Scientist: The target is a C-type lysozyme inhibitor domain-containing protein from Alphaproteobacteria: MNHRQAAIFAVVLVAGTLAGRSQASAQSTFRNYRCADGTQFIVGFFQYDSRAHLQLDGKAVTLLKRLTVSGSRYSGGGVTLRITKAGLATLKHATRPATACELA

The starting antibody Fv, numbered sequentially along each chain: VH: QVQLVQSGAEVKKPGSSVKVSCKASGYTTNILAISWVRQAPGQGLEYLGIIYSVFGVTNYNEKFKGRVTITADKSTSTAYMELSSLRSEDTAVYYCARSDVSGTILLYPFDVWGQGTMVTVSS VL: DVVMTQSPLSLPVTLGQPASISCRSSQSLVDSDGYTYLYWFQQRPGQSPRRLIYEASKRDSGVPDRFSGSGSGTDFTLKISRVEAEDVGVYYCMQSIQELYTFGQGTKLEIK

Structure prediction before any mutation:
């Protein structure tokens, strides 16, 4: 997982702190997931963009980041993606049971 | 092996637009991202922007904001760069380049380059 | 913008001798993930650029082992242990720590 701390708040262009040069926001990263129900997808996280981007069933889907107490949660358009700190995920479509997903 | 094949040279008048194509051919890997880089005669490399075709996401160099549009056609494995309101200083070779997707986490830019397209802007 | 500064800009080298090219960035290219977002490209006369080095020090497939990259933080070096005639061209460093990728000015390597 490629990510720098830079400013979760910030997504910030700004050179934030004096100390390190991690003022740059998170580097764009991409994860391949394989799910127990056979679904496979790639999810993208872009610099200065808190949204999760995926393609499901041939269509681009953009999910908004939601508050959570641990890990991360994204939802939109009837789709929910939860990711643990260890990188495990759960994918839920509005009309399908949630499915467990692992990094491929 | 994967190759990026670009459209042919263009001669354009100031104020017009140019659209350069970049087609992936050969052995297949998913083209996650295509970037555009230009090089004016005798000068260095300048990044224009990127398209992540799988997600429909673009990011542009602000220097060219409003003049550059990058698109992709998934069915033909072709990306396009359109530069509008051309000026003489836009005379350059325009390259497309892909970013490696074989890793699952990091994007490694510009592992394959197209052959370049000369765009000449003159009266 | 991250400014990338190369030196020298012109590098005449005797065939078979080593060459060294310096690249300095205006900010650290090492992220909290431990990765270094620095790349080296070679452009032979009349050709498209070719990636030589990624992550500051890793050679791409097919790149001869006489090429090596090193450095961290803001200071980076590309070395050619023994220059061959085919190494003539312009070498560029590039950063990807920011979405706006930027290149150094280029170093023209020539055989003297």
């Amino acid at each position: 997982m490629n990510h720098r701390q830079a400013a979760i708040f910030a997504v910030v262009l700004v050179a934030g702190t004096l100390a390190g040069r991690s003022q740059a926001s998170a580097q764009s990263t991409f994860r391949n997931y394989r799910c127990a129900d056979g679904t496979q997808f790639i999810v993208g996280f872009f610099q200065y963009d808190s949204r999760a981007h995926l393609q499901l069933d041939g269509k681009a889907v953009t999910l908004l980041k939601r508050l959570t107490v641990s890990g991360s949660r994204y939802s939109g358009g009837g789709v929910t993606l939860r990711i643990t700190k260890a990188g495990l995920a759960t994918l839920k479509h509005a009309t399908r049971p949630a499915t467990a997903c692992e990094l491929a | 092996q994967v190759q990026l094949v670009q459209s042919g040279a263009e001669v354009k008048k100031p104020g017009s637009s140019v659209k350069v194509s970049c087609k992936a051919s050969g052995y297949t890997t998913n083209i996650l991202a295509i970037s555009w880089v230009r090089q004016a005669p005798g000068q260095g490399l300048e990044y224009l922007g990127i398209i992540y075709s799988v997600f429909g996401v673009t990011n542009y160099n602000e220097k060219f904001k409003g003049r550059v549009t990058i698109t992709a056609d998934k069915s033909t494995s072709t990306a396009y760069m359109e530069l509008s309101s051309l000026r003489s200083e836009d005379t350059a070779v325009y390259y497309c380049a892909r970013s490696d997707v074989s890793g699952t986490i990091l994007l490694y830019p510009f592992d394959v380059w197209g052959q370049g397209t000369m765009v000449t802007v003159s009266s | 913008d991250v400014v990338m500064t190369q030196s020298p800009l012109s590098l005449p080298v005797t065939l078979g001798q080593p060459a060294s090219i310096s690249c300095r960035s205006s900010q650290s290219l090492v992220d909290s993930d431990g990765y270094t977002y620095l790349y080296w490209f070679q452009q032979r006369p009349g050709q498209s650029p070719r990636r030589l080095i990624y992550e500051a020090s890793k050679r791409d497939s097919g790149v001869p082992d006489r090429f090596s990259g090193s450095g961290s933080g803001t200071d980076f070096t590309l070395k050619i242990s023994r220059v061959e005639a085919e190494d003539v061209g312009v070498y560029y460093c590039m950063q990807s720590i920011q979405e706006l990728y930027t290149f150094g000015q280029g170093t023209k390597l020539e055989i003297k």

Colleague: Every structure and binding effect here is a model's prediction, with nothing measured.

Scientist: The first design is H:F55S/L:Q98N, with H: and L: marking the heavy and light chains and target residues unprefixed. H:F55 nestles among F30, I42, G44, F46, H53 and L54, and L:Q98 hydrogen-bonds to Y48. Is predicted binding stronger or weaker?

Colleague: Far weaker, so the starting antibody remains our reference. No reliable pose emerges. Losing the aromatic ring probably hurts, though the shorter L:N98 may contribute.

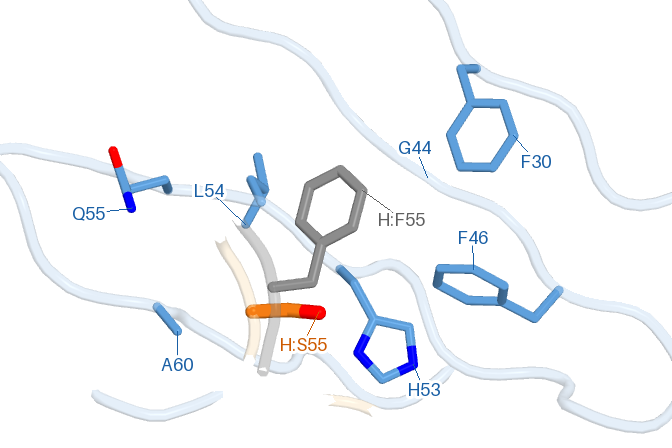
H:F55S overlaid on the reference pose near F30, F46 and H53, with the old side chain gray, the new orange and target residues blue. Each close-up shows one of several predicted models, with close polar atoms joined by dashes; the description keeps to bonds found in a majority of the models.

Scientist: In L:S32D/L:E99D, the original serine has no stable contact, while the glutamate touches and hydrogen-bonds to Q47. Does the modelled complex tighten or loosen?

Colleague: Neither appreciably, and the reference stands. The pose shifts, and L:D99 keeps its own backbone bond to Q47 but loses the bond to Q47's backbone, which seems dispensable.

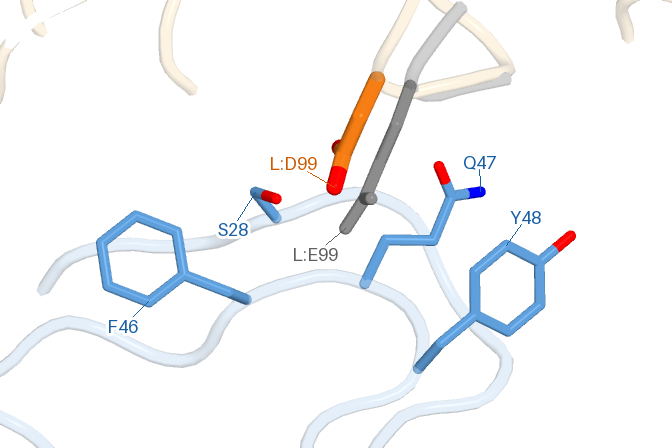
L:E99D near Q47 and Y48.

Scientist: H:Y52V/H:F55R replaces two rings that both touch F30 and F46. Is predicted binding preserved?

Colleague: No, it's greatly reduced, with no dependable pose. A small valine and a charged arginine probably cover this hydrophobic patch poorly.

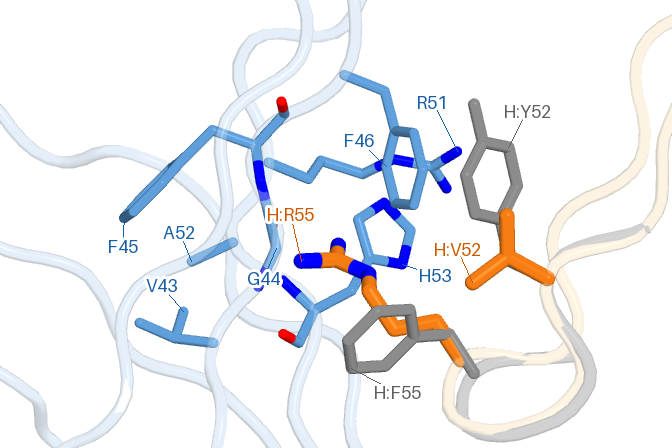
H:Y52V/H:F55R overlaid on the reference pose near G44, F46 and H53.

Scientist: H:V57 rests against F46 and H53, and H:I105 makes a backbone-to-backbone hydrogen bond with F30. What is the expected effect of H:V57I/H:I105V?

Colleague: Essentially none, so neither is kept. H:I57 touches the same residues, while H:V105 only grazes F30. These modest changes in aliphatic size appear tolerated together.

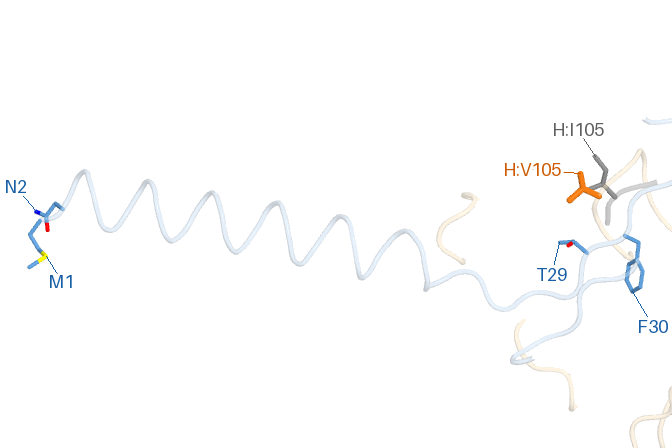
H:I105V near T29 and F30.

Scientist: L:Y37 leans on Q27, and L:Q98 bonds to Y48. Would L:Y37F/L:Q98E make a stronger or weaker binder?

Colleague: Stronger, as predicted by the model, and it becomes the reference. Both contacts persist, and Q27 gains contact with L:D31 while losing its bond to the L:S96 backbone. Glutamate may accept Y48's hydrogen bond better, but the two substitutions' effects aren't separable.

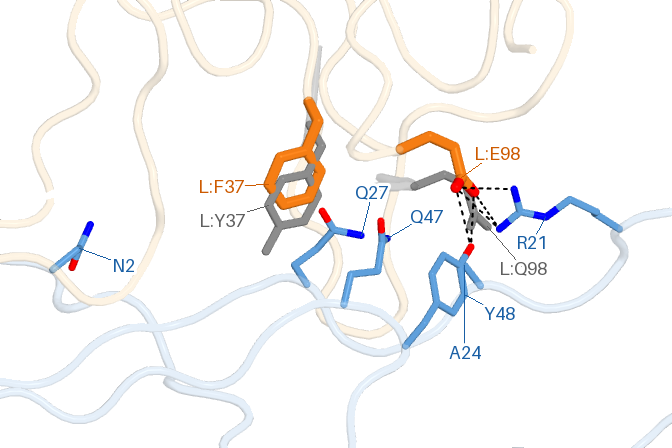
L:Y37F/L:Q98E near Q27 and Y48.

Scientist: H:F55T/H:L106R changes the ring among F30, F46 and their neighbors, plus a leucine brushing Q27, S28 and T29. Is the computed complex tighter or looser?

Colleague: Much looser. The pose shifts, and H:V57 gains contact with H53. H:T55 reaches only H53, and H:R106 skims T29. Threonine is probably too small to replace the ring.

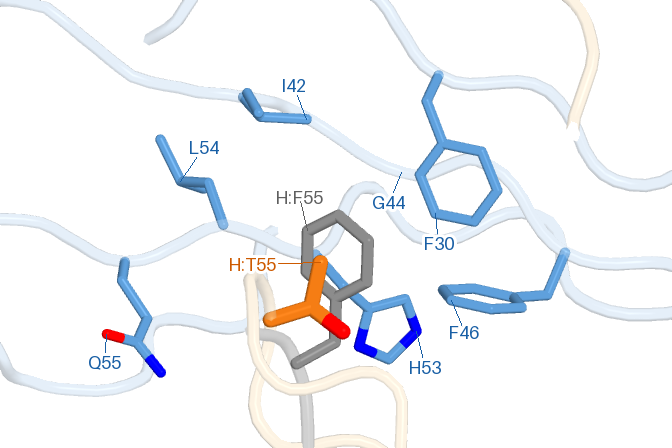
H:F55T near F30, F46 and H53.

Scientist: H:L32 touches F30, while H:V54 lies against Q55 and bonds to it through its backbone. Does binding hold up in H:L32A/H:V54F?

Colleague: No, it's predicted to fall. H:A32 loses F30, and H:F54 touches Q55 without the bond. L:D31 also leaves Q27. Those losses may outweigh new contacts from H:I31 to F30 and H:V57 to H53.

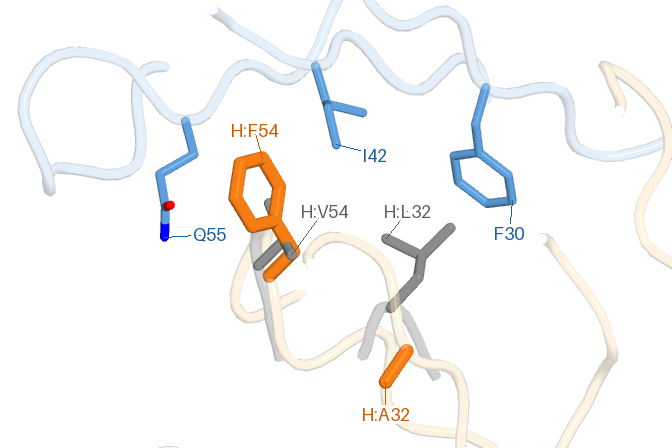
H:L32A/H:V54F near F30, I42 and Q55.

Scientist: H:V54I/L:Y35N alters that same valine beside Q55 and a tyrosine with no lasting target contact. What should I expect?

Colleague: It's expected to enhance binding, and both substitutions join the reference. H:I54 keeps the Q55 bond and reaches I42, while H:V57 gains H53 and L:D31 loses Q27. The extra methyl group plausibly suits hydrophobic I42, although L:N35, still without steady contact, could act indirectly.

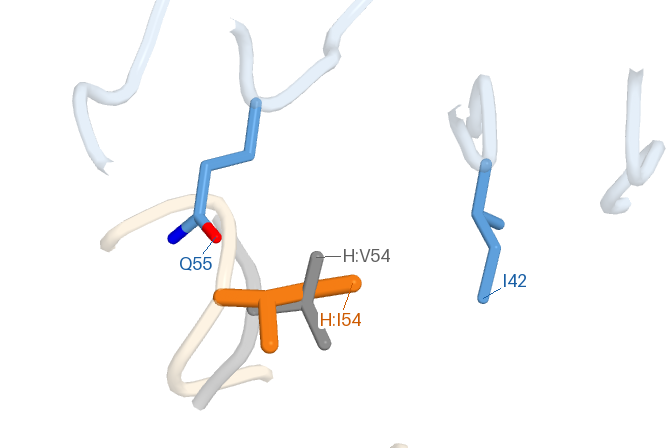
H:V54I near I42 and Q55.

Scientist: H:F55 and H:V57 share F46 and H53 as partners. Would you call H:F55Y/H:V57S stronger or weaker?

Colleague: Far weaker in the prediction. H:Y55 retains most ring contacts and hydrogen-bonds to the I42 and G44 backbones, H:S57 keeps only F46, and H:V101 gains F30. Stripping water from the added hydroxyls may cost more than the new bonds repay.

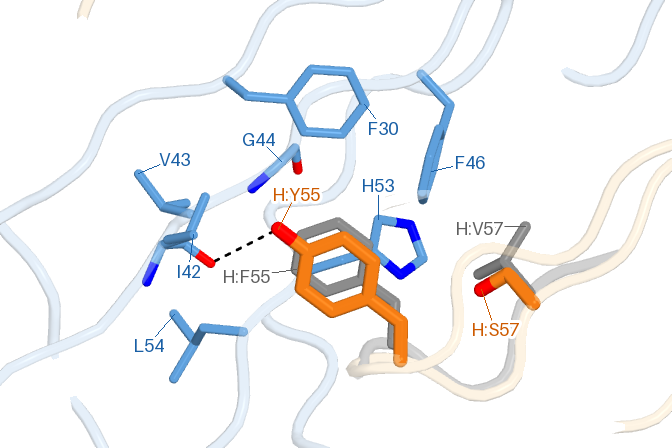
H:F55Y/H:V57S near I42, G44, F46 and H53, with the reference overlaid on the new pose.

Scientist: H:L106 lightly brushes S28 and T29, and L:F37 sits against Q27. Does H:L106N/L:F37Y tighten or loosen the modelled complex?

Colleague: It loosens it. H:N106 grazes T29 and L:Y37 still meets Q27, so the contacts explain little. The result fits a preference for L:F37 without isolating it.

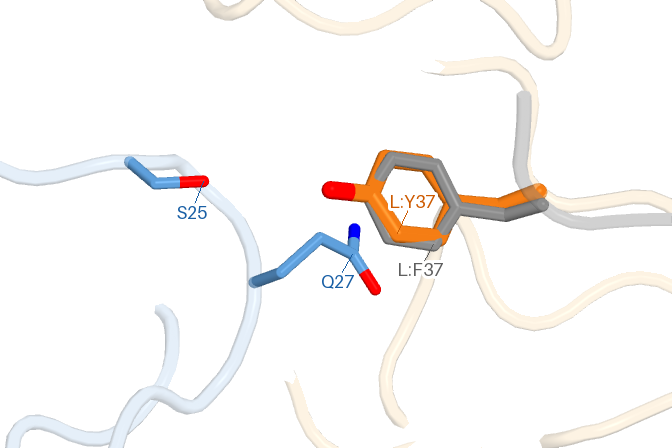
L:F37Y near S25 and Q27.

Scientist: H:T104 skims F30, R31, N32 and A104, while H:L107 presses on F30. Does H:T104N/H:L107I preserve predicted binding?

Colleague: Yes, essentially, and the reference stays. In a shifted pose, H:N104 grazes only F30, H:I107 touches S28 and F30, and H:F55 adds V43. Isoleucine apparently covers F30 much as leucine does.

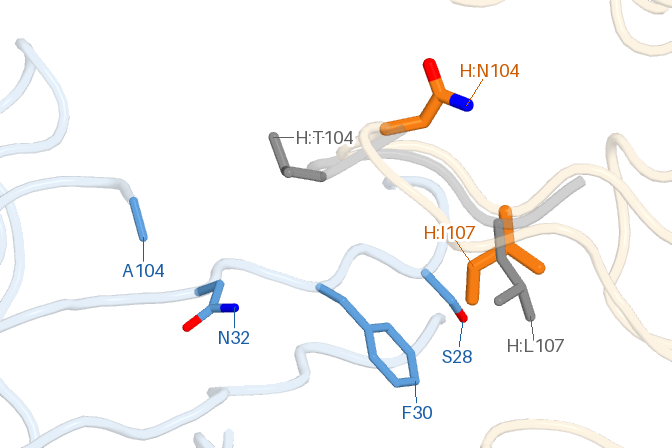
H:T104N/H:L107I near S28, F30 and N32.

Scientist: H:I54F/H:T104G changes that lightly engaged threonine and the isoleucine contacting I42 and Q55. Briefly, what is the expected effect?

Colleague: Diminished binding is expected. H:F54 touches I42 and Q55 with the backbone bond intact, H:G104 brushes F30, and H:F55 adds V43. The contacts give no clear cause, though both designs with H:F54 fare worse, suggesting the ring is too bulky.

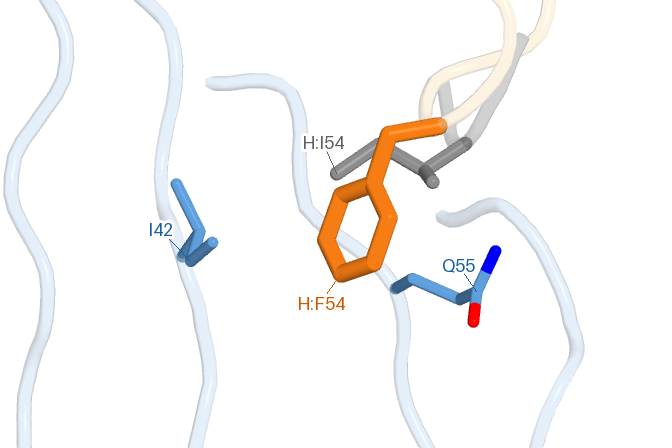
H:I54F near I42 and Q55.

Scientist: H:V57 meets F46 and H53, and L:E98 both touches and hydrogen-bonds to Y48. Would H:V57I/L:E98M bind more strongly or more weakly?

Colleague: More weakly, the model predicts. H:I57 keeps its partners, but L:M98 merely grazes Q47 and Y48. Since H:V57I is tolerated in an earlier pairing, the lost Y48 bond is the likelier cause.

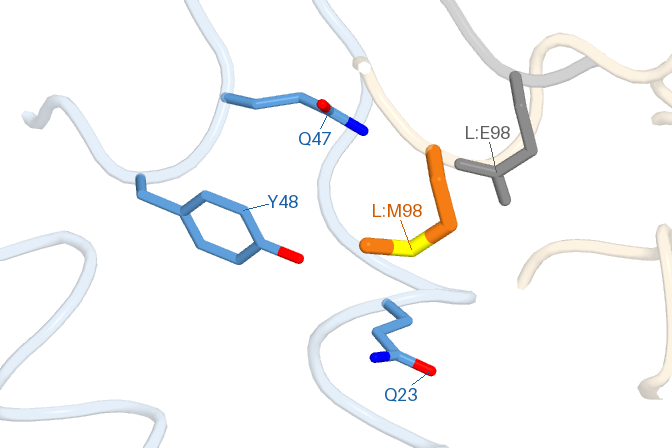
L:E98M near Q47 and Y48.

Scientist: L:I97 bonds through its backbone to Q47, next to the L:E98 link with Y48. What does L:I97H/L:E98L do to the modelled complex?

Colleague: It loosens it. Both bonds disappear, leaving L:H97 in faint contact with A26, Q27 and Q47, and L:L98 with Q47. Again, Y48 seems to favor a polar partner, though the histidine may also matter.

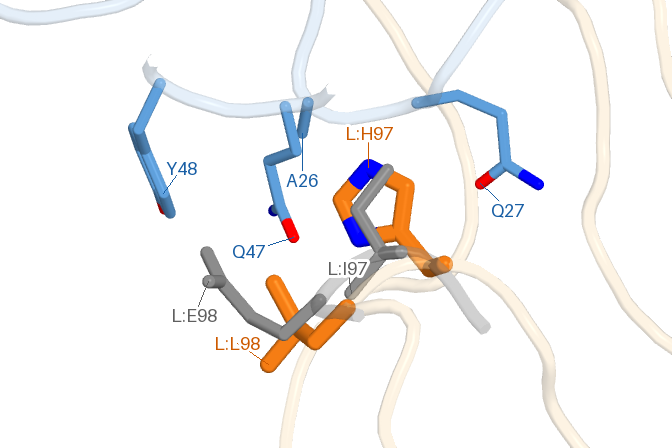
L:I97H/L:E98L near Q27, Q47 and Y48.

Scientist: H:F55H/L:F37N replaces the ring on the F30 and F46 patch and the ring against Q27. Is binding maintained?

Colleague: No, predicted binding drops sharply, and no trustworthy pose remains. Histidine is aromatic but probably too small and polar for that patch, and asparagine may add to the loss.

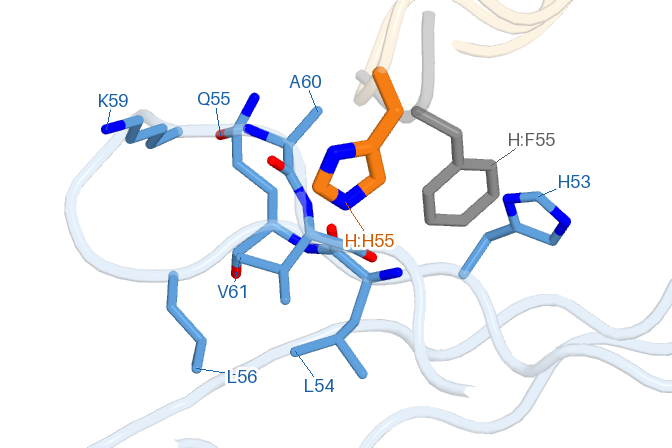
H:F55H overlaid on the reference pose near H53, L54 and Q55.

Scientist: H:I105 touches T29 and pairs backbones with F30, while the L:E99 backbone bonds to Q47. What effect is expected from H:I105G/L:E99K?

Colleague: It's expected to enhance binding, making this the new reference. Both backbone bonds survive and L:D31 regains Q27, while the T29 contact goes and H:V57 leaves H53. The contacts don't clearly explain the gain; glycine's flexibility or the charge reversal might contribute.

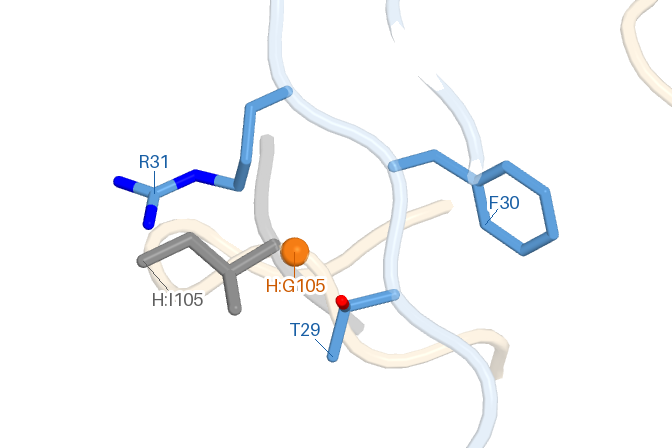
H:I105G near T29, F30 and R31.

Scientist: Which design is best overall?

Colleague: That one, carrying H:V54I/H:I105G/L:Y35N/L:Y37F/L:Q98E/L:E99K. It has a confidently modelled interface and is predicted to bind far better than the start: VH: QVQLVQSGAEVKKPGSSVKVSCKASGYTTNILAISWVRQAPGQGLEYLGIIYSIFGVTNYNEKFKGRVTITADKSTSTAYMELSSLRSEDTAVYYCARSDVSGTGLLYPFDVWGQGTMVTVSS VL: DVVMTQSPLSLPVTLGQPASISCRSSQSLVDSDGNTFLYWFQQRPGQSPRRLIYEASKRDSGVPDRFSGSGSGTDFTLKISRVEAEDVGVYYCMQSIEKLYTFGQGTKLEIK

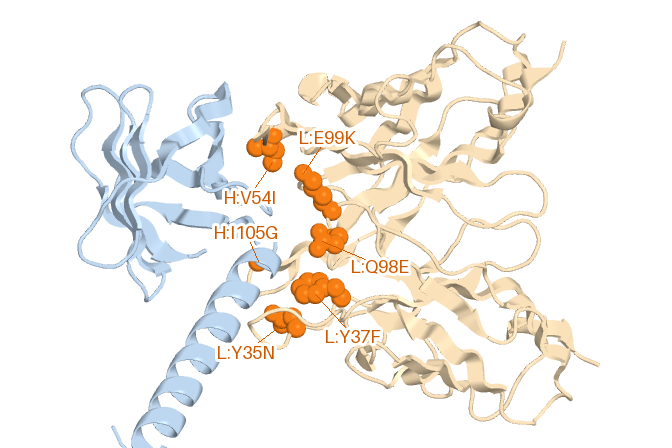
The whole final complex, with the target pale blue, the antibody pale orange and side chains that differ from the start as orange spheres.

Scientist: What does this target want from a binder?

Colleague: The predictions favor hydrophobic cover for its strands around F30, I42 and H53, and for the nearby loop residue F46. H:F55 is central: every design replacing it fares far worse, even with tyrosine, though each carries a second substitution. Around it, the favored design has aromatic H:Y52 and aliphatic H:L32, H:I54, H:V57 and H:L107.

At the target's loops, the predictions favor a hydrogen-bond acceptor such as L:E98 for Y48, with L:F37 and L:D31 against Q27. Backbone bonds link H:I54 to Q55, H:G105 to F30, L:I97 to Q27 and Q47, and L:K99 to Q47, and the side chains at H:105 and L:99 have room to vary. The modelled results argue against small or polar residues at H:55, a bulky ring at H:54 and nonpolar residues at L:98.